# Antibody variants against a helix-turn-helix domain protein

The target is a helix-turn-helix domain protein from Eubacteriales.

Target sequence: MNELFMGLAWNKKLEILRTIKGWSQIEAAEQCQTNQKAYWNWEKGKVCPRRDSQKVIAAAFGVDIKEIFGNEYKSA

Starting antibody Fv, numbered sequentially along each chain: VH: QVQLQESGPGLVKPSQTLSLTCSFSGFSLSTFGNLVGWIRQPSGKGLEWLAHILWDDDEVYNPSLKSRLTISKDTSKNQVSLKITSVTAADTAVYFCAHLDISIIGYGYWGQGTLVTVSS VL: DIQMTQSTSSLSASVGDRVTITCRASQSVDDFLNWYQQKPGKAVKLLIYYASNLFSGVPSRFSGSGSGTDYTLTISSLQQEDFATYFCQQAKYSPSTFGQGTKLEIK

A model of the two together, with the target as the first chain:
């Protein structure tokens, strides 16, 4: 019943959104106002972005923060 | 019901600009998760992805063709357009528009395609 | 660009046969792999998305499997209407790329 994308972990959603935008990880880091290593750690699920980073990420991908990170208390 | 229909010129002379229109219904291109893409297929050949346009108006192009492609949308008319400049015989193909729903991460609905022939 | 190879360009089979069509990516696509059916003059149909998920309205005789670089589309009991060309597509890397197709001919 749940859609594939909406049921994925937030870091997997980042990977999908980056691919749809046609961005490399370096380009995604630039759009998210961070460095490549930090972005890579997010996409691999090693570090959960803090709320202020979540806002920048959502803006970069042109989506509401809830579409990636949900309405749960998941912050770094 | 998602439906898409391509329209194009049929015949285009070399060096001219090819213009294609995709008219669609059953979804809004301003809603998160909806994309419209263009894919082409030369006669008897495989499929080649050209470009897509996102719900936030972002445009993504195949790098091999980027200098010649322009994708745009008119959300009020439920239309997406593709232009290809400086066409040659290599641009002769059937052109498809298709809807991608990010929830499935695939092109779920396609138009029937429109043949464009580049000939002098 | 990721190259998608369908080693068989044409395949002949009879109604009722189990048919497998293979697709190999030049590097891992992590299950971001879709299967499509194309018939001349008709809209392309999505069959399988994310390697193994059956798209809405697709008969259950179609299934997808595989991982990494190697993926398979299976038709468990071939029907007359399954005469078509089948393409794989990777959706992990931009630009998205397609296999060259496998034409399935029914004897």
């Amino acid at each position: 019943m749940n859609e594939l994308f909406m049921g994925l972990a937030w870091n997997k959603k980042l990977e999908i959104l980056r691919t749809i935008k046609g961005w490399s990880q370096i380009e995604a880091a630039e759009q998210c106002q961070t460095n490549q290593k930090a972005y890579w750690n997010w996409e691999k699920g090693k570090v959960c972005p803090r709320r202020d980073s979540q806002k920048v990420i959502a803006a970069a991908f042109g989506v509401d923060i809830k579409e990636i990170f949900g309405n749960e208390y998941k912050s770094a | 019901q998602v439906q898409l229909q391509e329209s194009g010129p049929g015949l285009v002379k070399p060096s001219q600009t090819l213009s294609l229109t995709c008219s669609f219904s059953g979804f809004s291109l301003s809603t998160f998760g909806n994309l419209v893409g263009w894919i082409r297929q030369p006669s008897g050949k495989g499929l080649e992805w050209l470009a897509h346009i996102l719900w936030d108006d972002d445009e993504v192009y195949n790098p091999s063709l980027k200098s010649r492609l322009t994708i745009s949308k008119d959300t009020s008319k439920n239309q997406v357009s593709l232009k290809i400049t400086s066409v040659t015989a290599a641009d002769t193909a059937v052109y498809f528009c298709a809807h991608l729903d990010i929830s499935i991460i695939g092109y779920g609905y396609w138009g029937q395609g429109t043949l464009v022939t580049v000939s002098s | 660009d990721i190259q998608m190879t369908q080693s068989t360009s044409s395949l002949s089979a009879s109604v009722g046969d189990r048919v497998t069509i293979t697709c190999r990516a030049s590097q891992s696509v992590d299950d971001f792999l879709n299967w499509y059916q194309q018939k001349p003059g008709k809209a392309v149909k999505l069959l399988i998305y994310y390697a193994s998920n059956l798209f809405s309205g697709v008969p259950s005789r179609f299934s997808g499997s595989g991982s990494g670089t190697d993926y398979t589309l299976t038709i468990s009991s071939l029907q007359q209407e399954d005469f078509a060309t089948y393409f794989c597509q990777q959706a992990k890397y931009s630009p998205s790329t397609f296999g060259q197709g496998t034409k399935l001919e029914i004897k």

All structures and effects on binding here are a prediction model's presumably reasonable guesses, not measurements.

## Step 1

The starting design, our first template, takes isoleucine in place of heavy Val60, which touches target Lys21, and tryptophan in place of light Tyr50, which touches target Leu4. Predicted affinity is about the same, so the template stays. Ile60 keeps valine's contact, while Trp50 moves to target Lys12 and Ile16, perhaps an even trade.

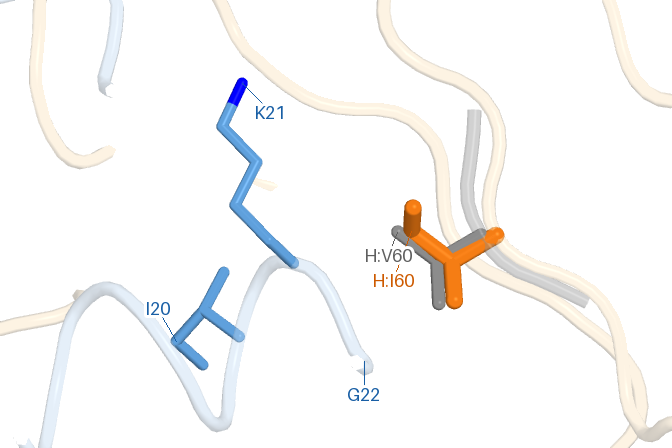
Isoleucine (orange) in place of heavy Val60 (gray), with target Ile20, Lys21 and Gly22 (blue). In every panel, a dashed line is a polar contact in that particular model; the text follows the consensus of the predictions, so the two can differ.

## Step 2

Serine goes in place of heavy Leu54, phenylalanine in place of heavy Val60, and arginine in place of light Phe32. Together the old residues cover target Ile16, Ile20 and Lys21. The variant comes out far behind in the prediction. No reliable complex emerges to explain why.

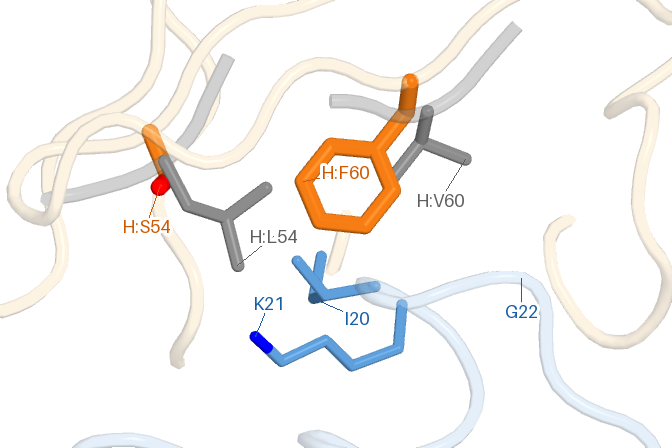
Serine and phenylalanine at heavy 54 and 60, near target Ile20, Lys21 and Gly22.

## Step 3

Threonine goes in place of both heavy Leu54, beside target Ile20 and Lys21, and heavy Ile102, nestled among target Phe5, Ile16, Leu17 and Ile20. Predicted affinity is lower. The binder's placement is uncertain, but a hydroxyl at 102 may suit that nonpolar patch poorly.

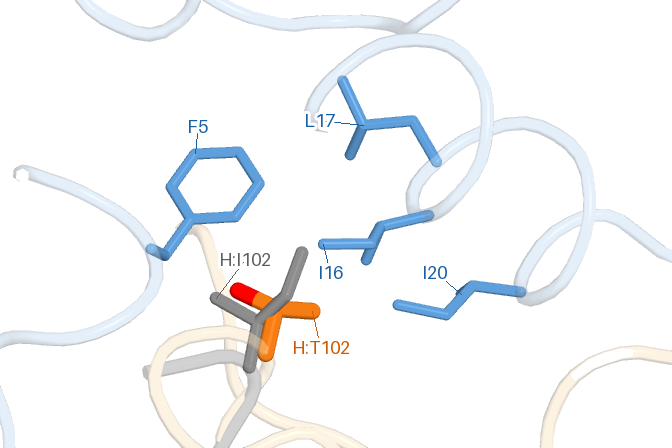
Threonine at heavy 102, with target Phe5, Ile16, Leu17 and Ile20.

## Step 4

This step puts aspartate in place of heavy Leu54, against target Ile20 and Lys21, and serine in place of heavy Asp56, which forms a salt bridge with that lysine. The pair is predicted to boost binding greatly, giving a new template. Asp54 takes over the salt bridge, Ser56 hydrogen-bonds to the lysine, and heavy Trp55 gains contact with target Ile20. Position 54 may be a particularly good place from which to meet the lysine's positive charge.

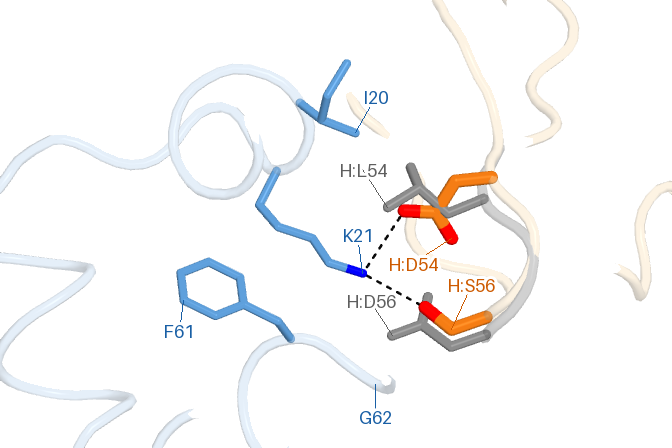
Aspartate and serine at heavy 54 and 56, near target Ile20, Lys21 and Gly62.

## Step 5

Proline goes in place of both heavy Ser103, whose backbone hydrogen-bonds to target Leu4 and Phe5, and heavy Ile105, which touches target Leu4 and Ile16. Asparagine goes in place of light Asp30, near target Glu15. The swaps are expected to hurt. Asn30 hydrogen-bonds to that glutamate, but Pro103, lacking an amide hydrogen, loses the backbone bonds, and Pro105 loses steady contact. The prolines may distort the loop.

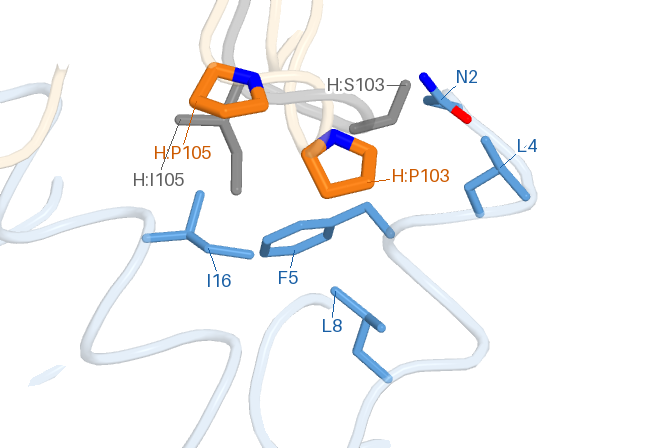
Prolines at heavy 103 and 105 near target Leu4, Phe5 and Ile16, with the old binder overlaid on the new pose.

## Step 6

Glutamate goes in place of heavy Ile102, on the nonpolar patch; threonine in place of heavy Ser103, along the target backbone; and arginine in place of light Phe32, against target Lys12 and Ile16. Predicted affinity is much lower. The backbone bonds disappear, and Glu102 lies against target Phe5 and Ile20, probably a costly setting for a charge.

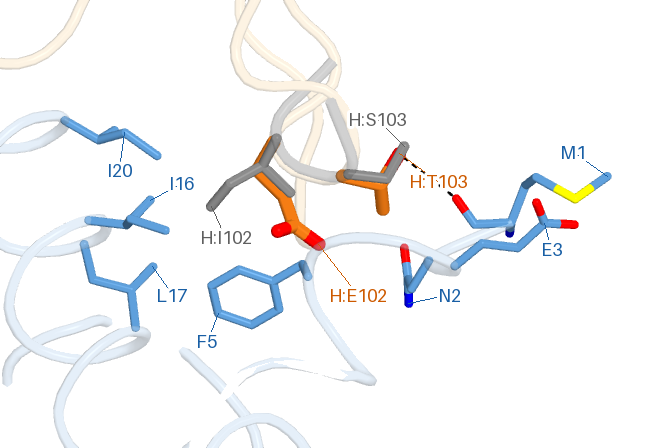
Glutamate and threonine at heavy 102 and 103, near target Asn2, Phe5 and Ile20.

## Step 7

The swaps are phenylalanine in place of heavy Ile102, on the nonpolar patch; glutamate in place of light Tyr50, on target Leu4; and threonine in place of light Lys92, salt-bridged to target Glu15. They are predicted to diminish binding sharply. Without a dependable structure, crowding and a lost charge pair remain conjectures.

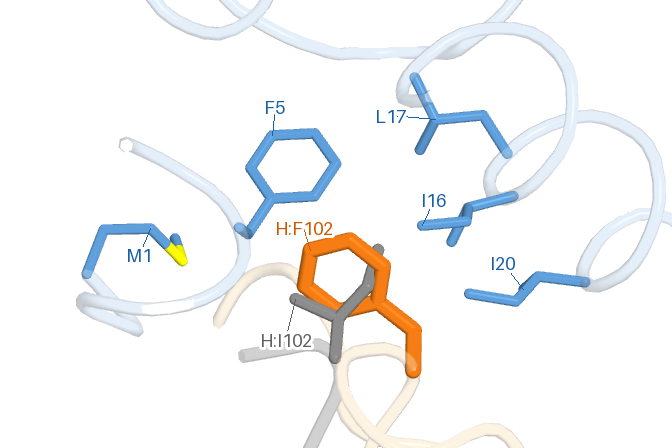
Phenylalanine at heavy 102, with target Phe5, Ile16 and Ile20.

## Step 8

Serine goes in place of heavy Val60, against target Lys21 and Gly22; tryptophan in place of heavy Ile102, on the nonpolar patch; and aspartate in place of light Ser94, which grazes the target. The prediction puts this variant far behind. Trp102 reaches target Lys13 and Leu17, while heavy Phe32 loses target Phe5, and heavy His52 and Trp55 lose packing against target Ile20. The large ring may displace its neighbors.

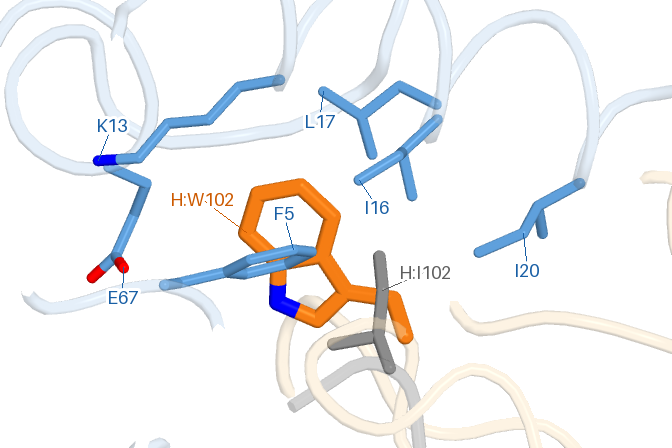
Tryptophan at heavy 102, among target Phe5, Lys13, Leu17 and Ile20.

## Step 9

Leucine goes in place of heavy Phe32, which spans target Phe5, Met6, Val63 and Glu67, and arginine in place of light Tyr50, on target Leu4. This is expected to hurt binding. Leu32 keeps only Val63 and Glu67, and Arg50 finds no lasting partner, so reduced nonpolar coverage is a plausible cause.

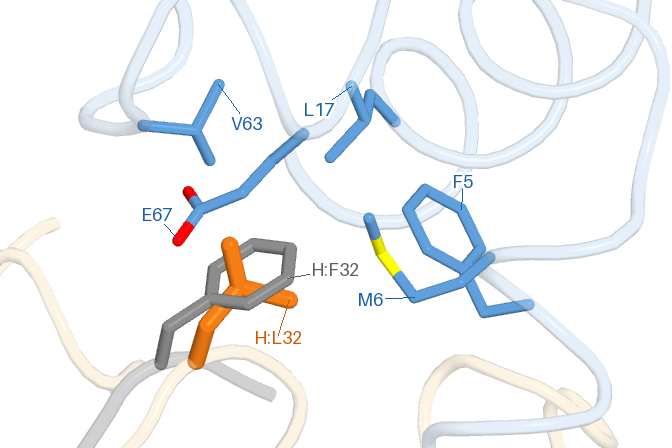
Leucine at heavy 32, with target Phe5, Met6, Val63 and Glu67.

## Step 10

Glycine goes in place of heavy Trp55, which covers target Leu17, Ile20 and Val63 and hydrogen-bonds to target Gly62. Tryptophan goes in place of light Phe32, beside target Lys12 and Ile16. Predicted affinity is far lower. Trp32 gains a hydrogen bond to target Glu15, but the binder shifts, and heavy Asp54 and Ser56 release target Lys21. Trp55 may have anchored their loop.

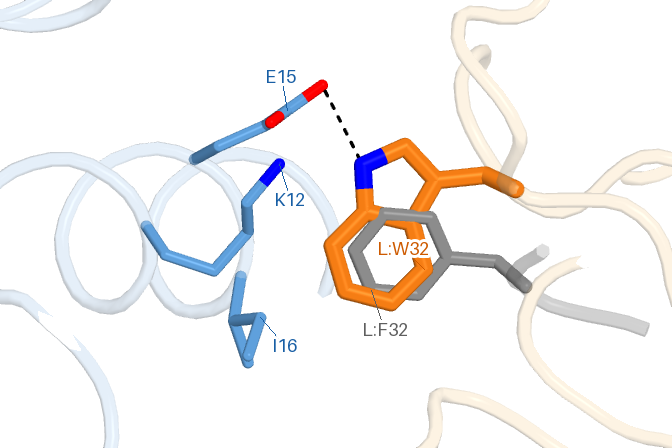
Tryptophan at light 32, with target Lys12, Glu15 and Ile16.

## Step 11

Leucine goes in place of heavy Ile104, touching target Asn2, and serine in place of light Ala91, grazing target Thr19. Predicted binding hardly changes, and the template stays. Leu104 loses contact and heavy Ser103 loses its bonds to target Leu4 and Phe5, suggesting those bonds alone are not decisive.

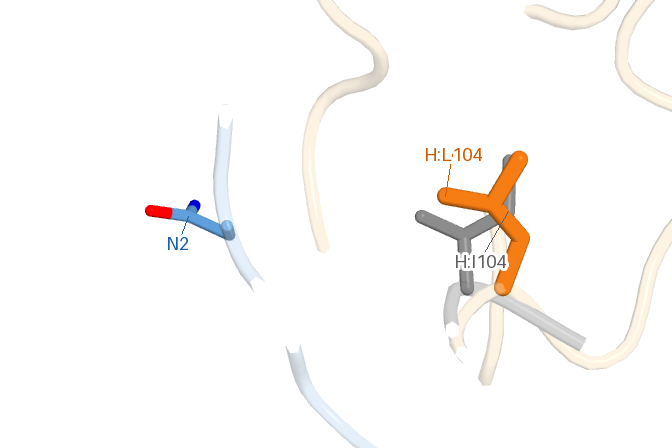
Leucine at heavy 104, with target Asn2.

## Step 12

The heavy chain takes aspartate in place of Ser56, hydrogen-bonded to target Lys21; phenylalanine in place of Leu100, which just reaches target Ile20; and alanine in place of Ser103, along the target backbone. The variant comes out ahead in the prediction and becomes the template. Asp56 restores its salt bridge, Phe100 rests against Ile20, and Ala103 keeps the backbone-to-backbone bonds, which need no hydroxyl. Charge pairing and fuller packing may both contribute.

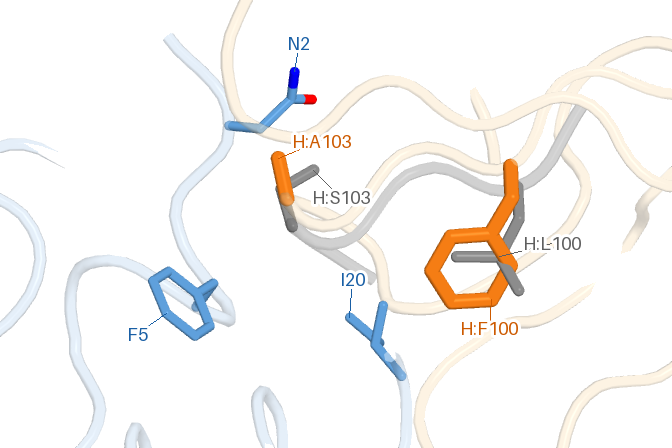
Phenylalanine and alanine at heavy 100 and 103, with target Asn2, Phe5 and Ile20.

## Step 13

Phenylalanine goes in place of heavy Trp55, on target Leu17, Ile20, Gly62 and Val63, and valine in place of heavy Ala103, along the target backbone. The pair is expected to hurt considerably. Val103 preserves the backbone bonds, but Phe55 retains only Val63. Its smaller ring, which cannot donate a hydrogen bond, is the likelier problem.

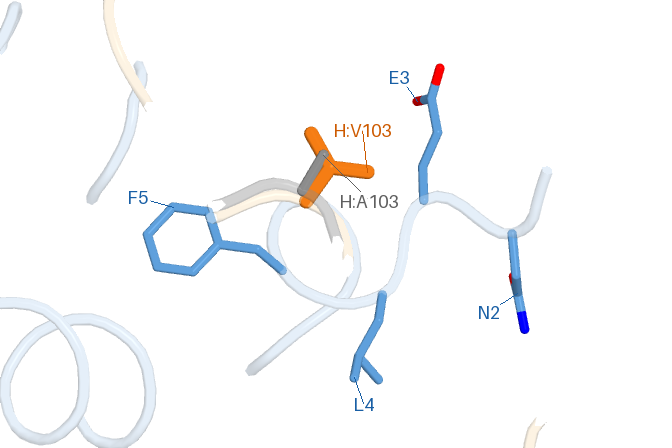
Valine at heavy 103, beside target Glu3, Leu4 and Phe5.

## Step 14

Tyrosine goes in place of heavy Leu35, against target Ile20, and serine in place of light Ala91, near target Thr19. Predicted affinity is much lower. The contacts are unchanged and offer no explanation, though Ser91 was tolerated in step 11, casting suspicion on tyrosine's bulk.

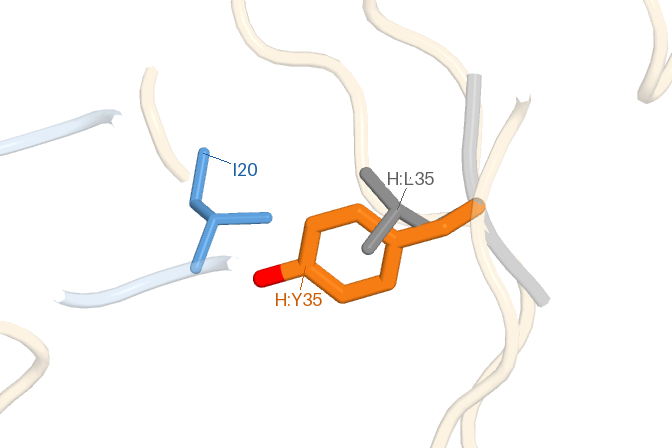
Tyrosine at heavy 35, with target Ile20.

## Step 15

Isoleucine goes in place of heavy Leu35, against target Ile20, and glycine in place of heavy Asp58, salt-bridged to target Lys21. The swaps are predicted to boost binding, and both enter the template. Ile35 keeps the same partner and Gly58 has none, so contacts do not explain the gain. With heavy Asp54 and Asp56 present, a third carboxylate may be unnecessary.

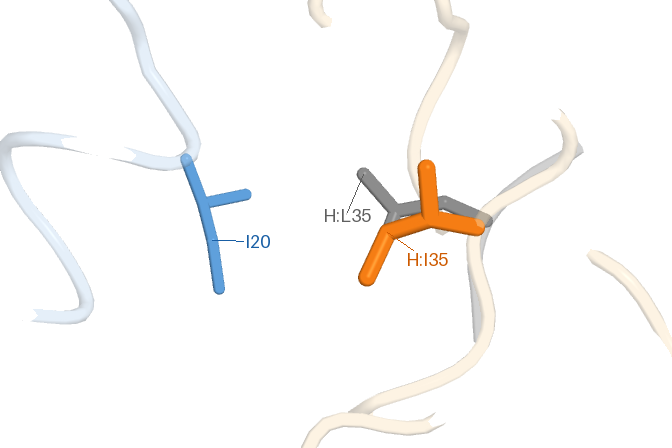
Isoleucine at heavy 35, with target Ile20.

## Step 16

Alanine goes in place of heavy Ile102, touching target Phe5 and Ile20, and tyrosine in place of light Phe32, touching target Leu8 and Ile16. The variant comes out behind in the prediction. Tyr32 hydrogen-bonds to target Glu15 but leaves Leu8, while Ala102 scarcely reaches the nonpolar patch. Lost packing may outweigh the new bond.

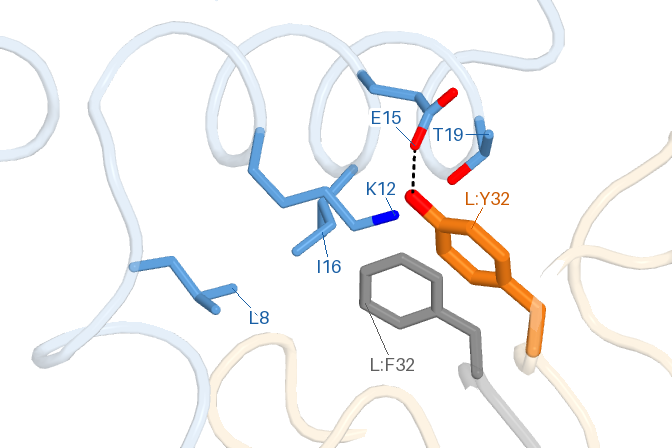
Tyrosine at light 32, with target Leu8, Glu15 and Ile16.

## Step 17

The light chain takes arginine in place of Asp30, salt-bridged to target Lys12 but close to target Glu15, and tyrosine in place of Phe32, on target Leu8 and Ile16. This is predicted to diminish binding greatly. Both new residues engage Glu15, but their predecessors' Lys12 and Leu8 contacts vanish, and Arg30 approaches target Lys44. Reversing the charge may simply exchange one repulsion for another.

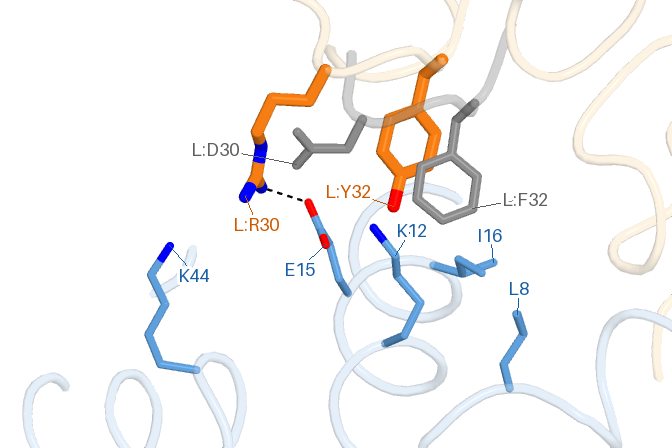
Arginine and tyrosine at light 30 and 32, near target Lys12, Glu15 and Lys44.

## Step 18

Tryptophan goes in place of heavy Ile35, against target Ile20, and glutamine in place of light Asp30, paired with target Lys12. Predicted affinity is far lower. The salt bridge becomes a hydrogen bond, and although Trp35 touches Ile20, heavy Phe100 no longer does, which suggests crowding.

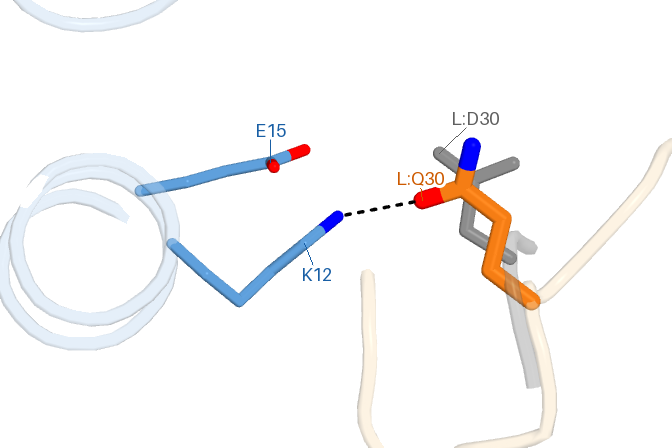
Glutamine at light 30, with target Lys12 and Glu15.

## The resulting design

The best design comes from step 15, with predicted affinity far higher than at the start. It carries heavy Ile35, Asp54, Gly58, Phe100 and Ala103, with the light chain unchanged.

Final sequence: VH: QVQLQESGPGLVKPSQTLSLTCSFSGFSLSTFGNIVGWIRQPSGKGLEWLAHIDWDDGEVYNPSLKSRLTISKDTSKNQVSLKITSVTAADTAVYFCAHFDIAIIGYGYWGQGTLVTVSS VL: DIQMTQSTSSLSASVGDRVTITCRASQSVDDFLNWYQQKPGKAVKLLIYYASNLFSGVPSRFSGSGSGTDYTLTISSLQQEDFATYFCQQAKYSPSTFGQGTKLEIK

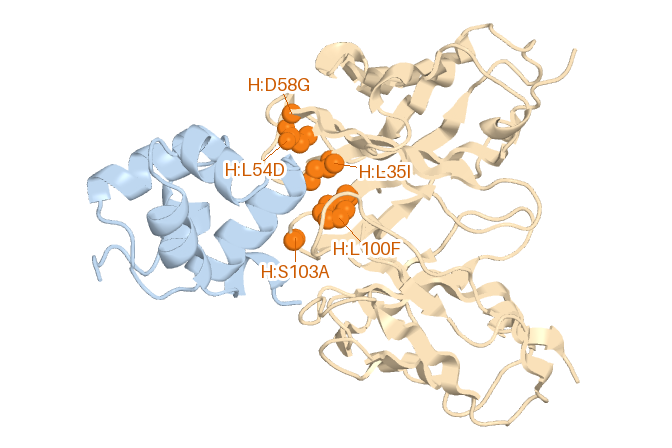
The final complex, with the target pale blue, the binder pale orange and the changed side chains as orange spheres.

## What this target wants

Because swaps always came in groups, preferences at single positions are inferences. The predictions favor a fitted nonpolar surface around target Phe5 and Ile20: medium aliphatic side chains at heavy 35 and 102, phenylalanine at heavy 32 and 100, and tryptophan at heavy 55. Heavy His52 and Trp55 also hydrogen-bond to the target backbone, as does a small residue at heavy 103. Heavy Ile105 and light Phe32, Tyr49 and Tyr50 cover target Leu4, Leu8 and Ile16.

They also favor matched charges, with heavy Asp54 and Asp56 meeting target Lys21, light Asp30 meeting target Lys12, and light Lys92 meeting target Glu15.

They disfavor large aromatics at heavy 35 or 102, small or polar residues at heavy 102, smaller residues at heavy 55, and prolines at heavy 103 and 105 together. Extra polar contacts with target Glu15 are not expected to make up for packing lost elsewhere.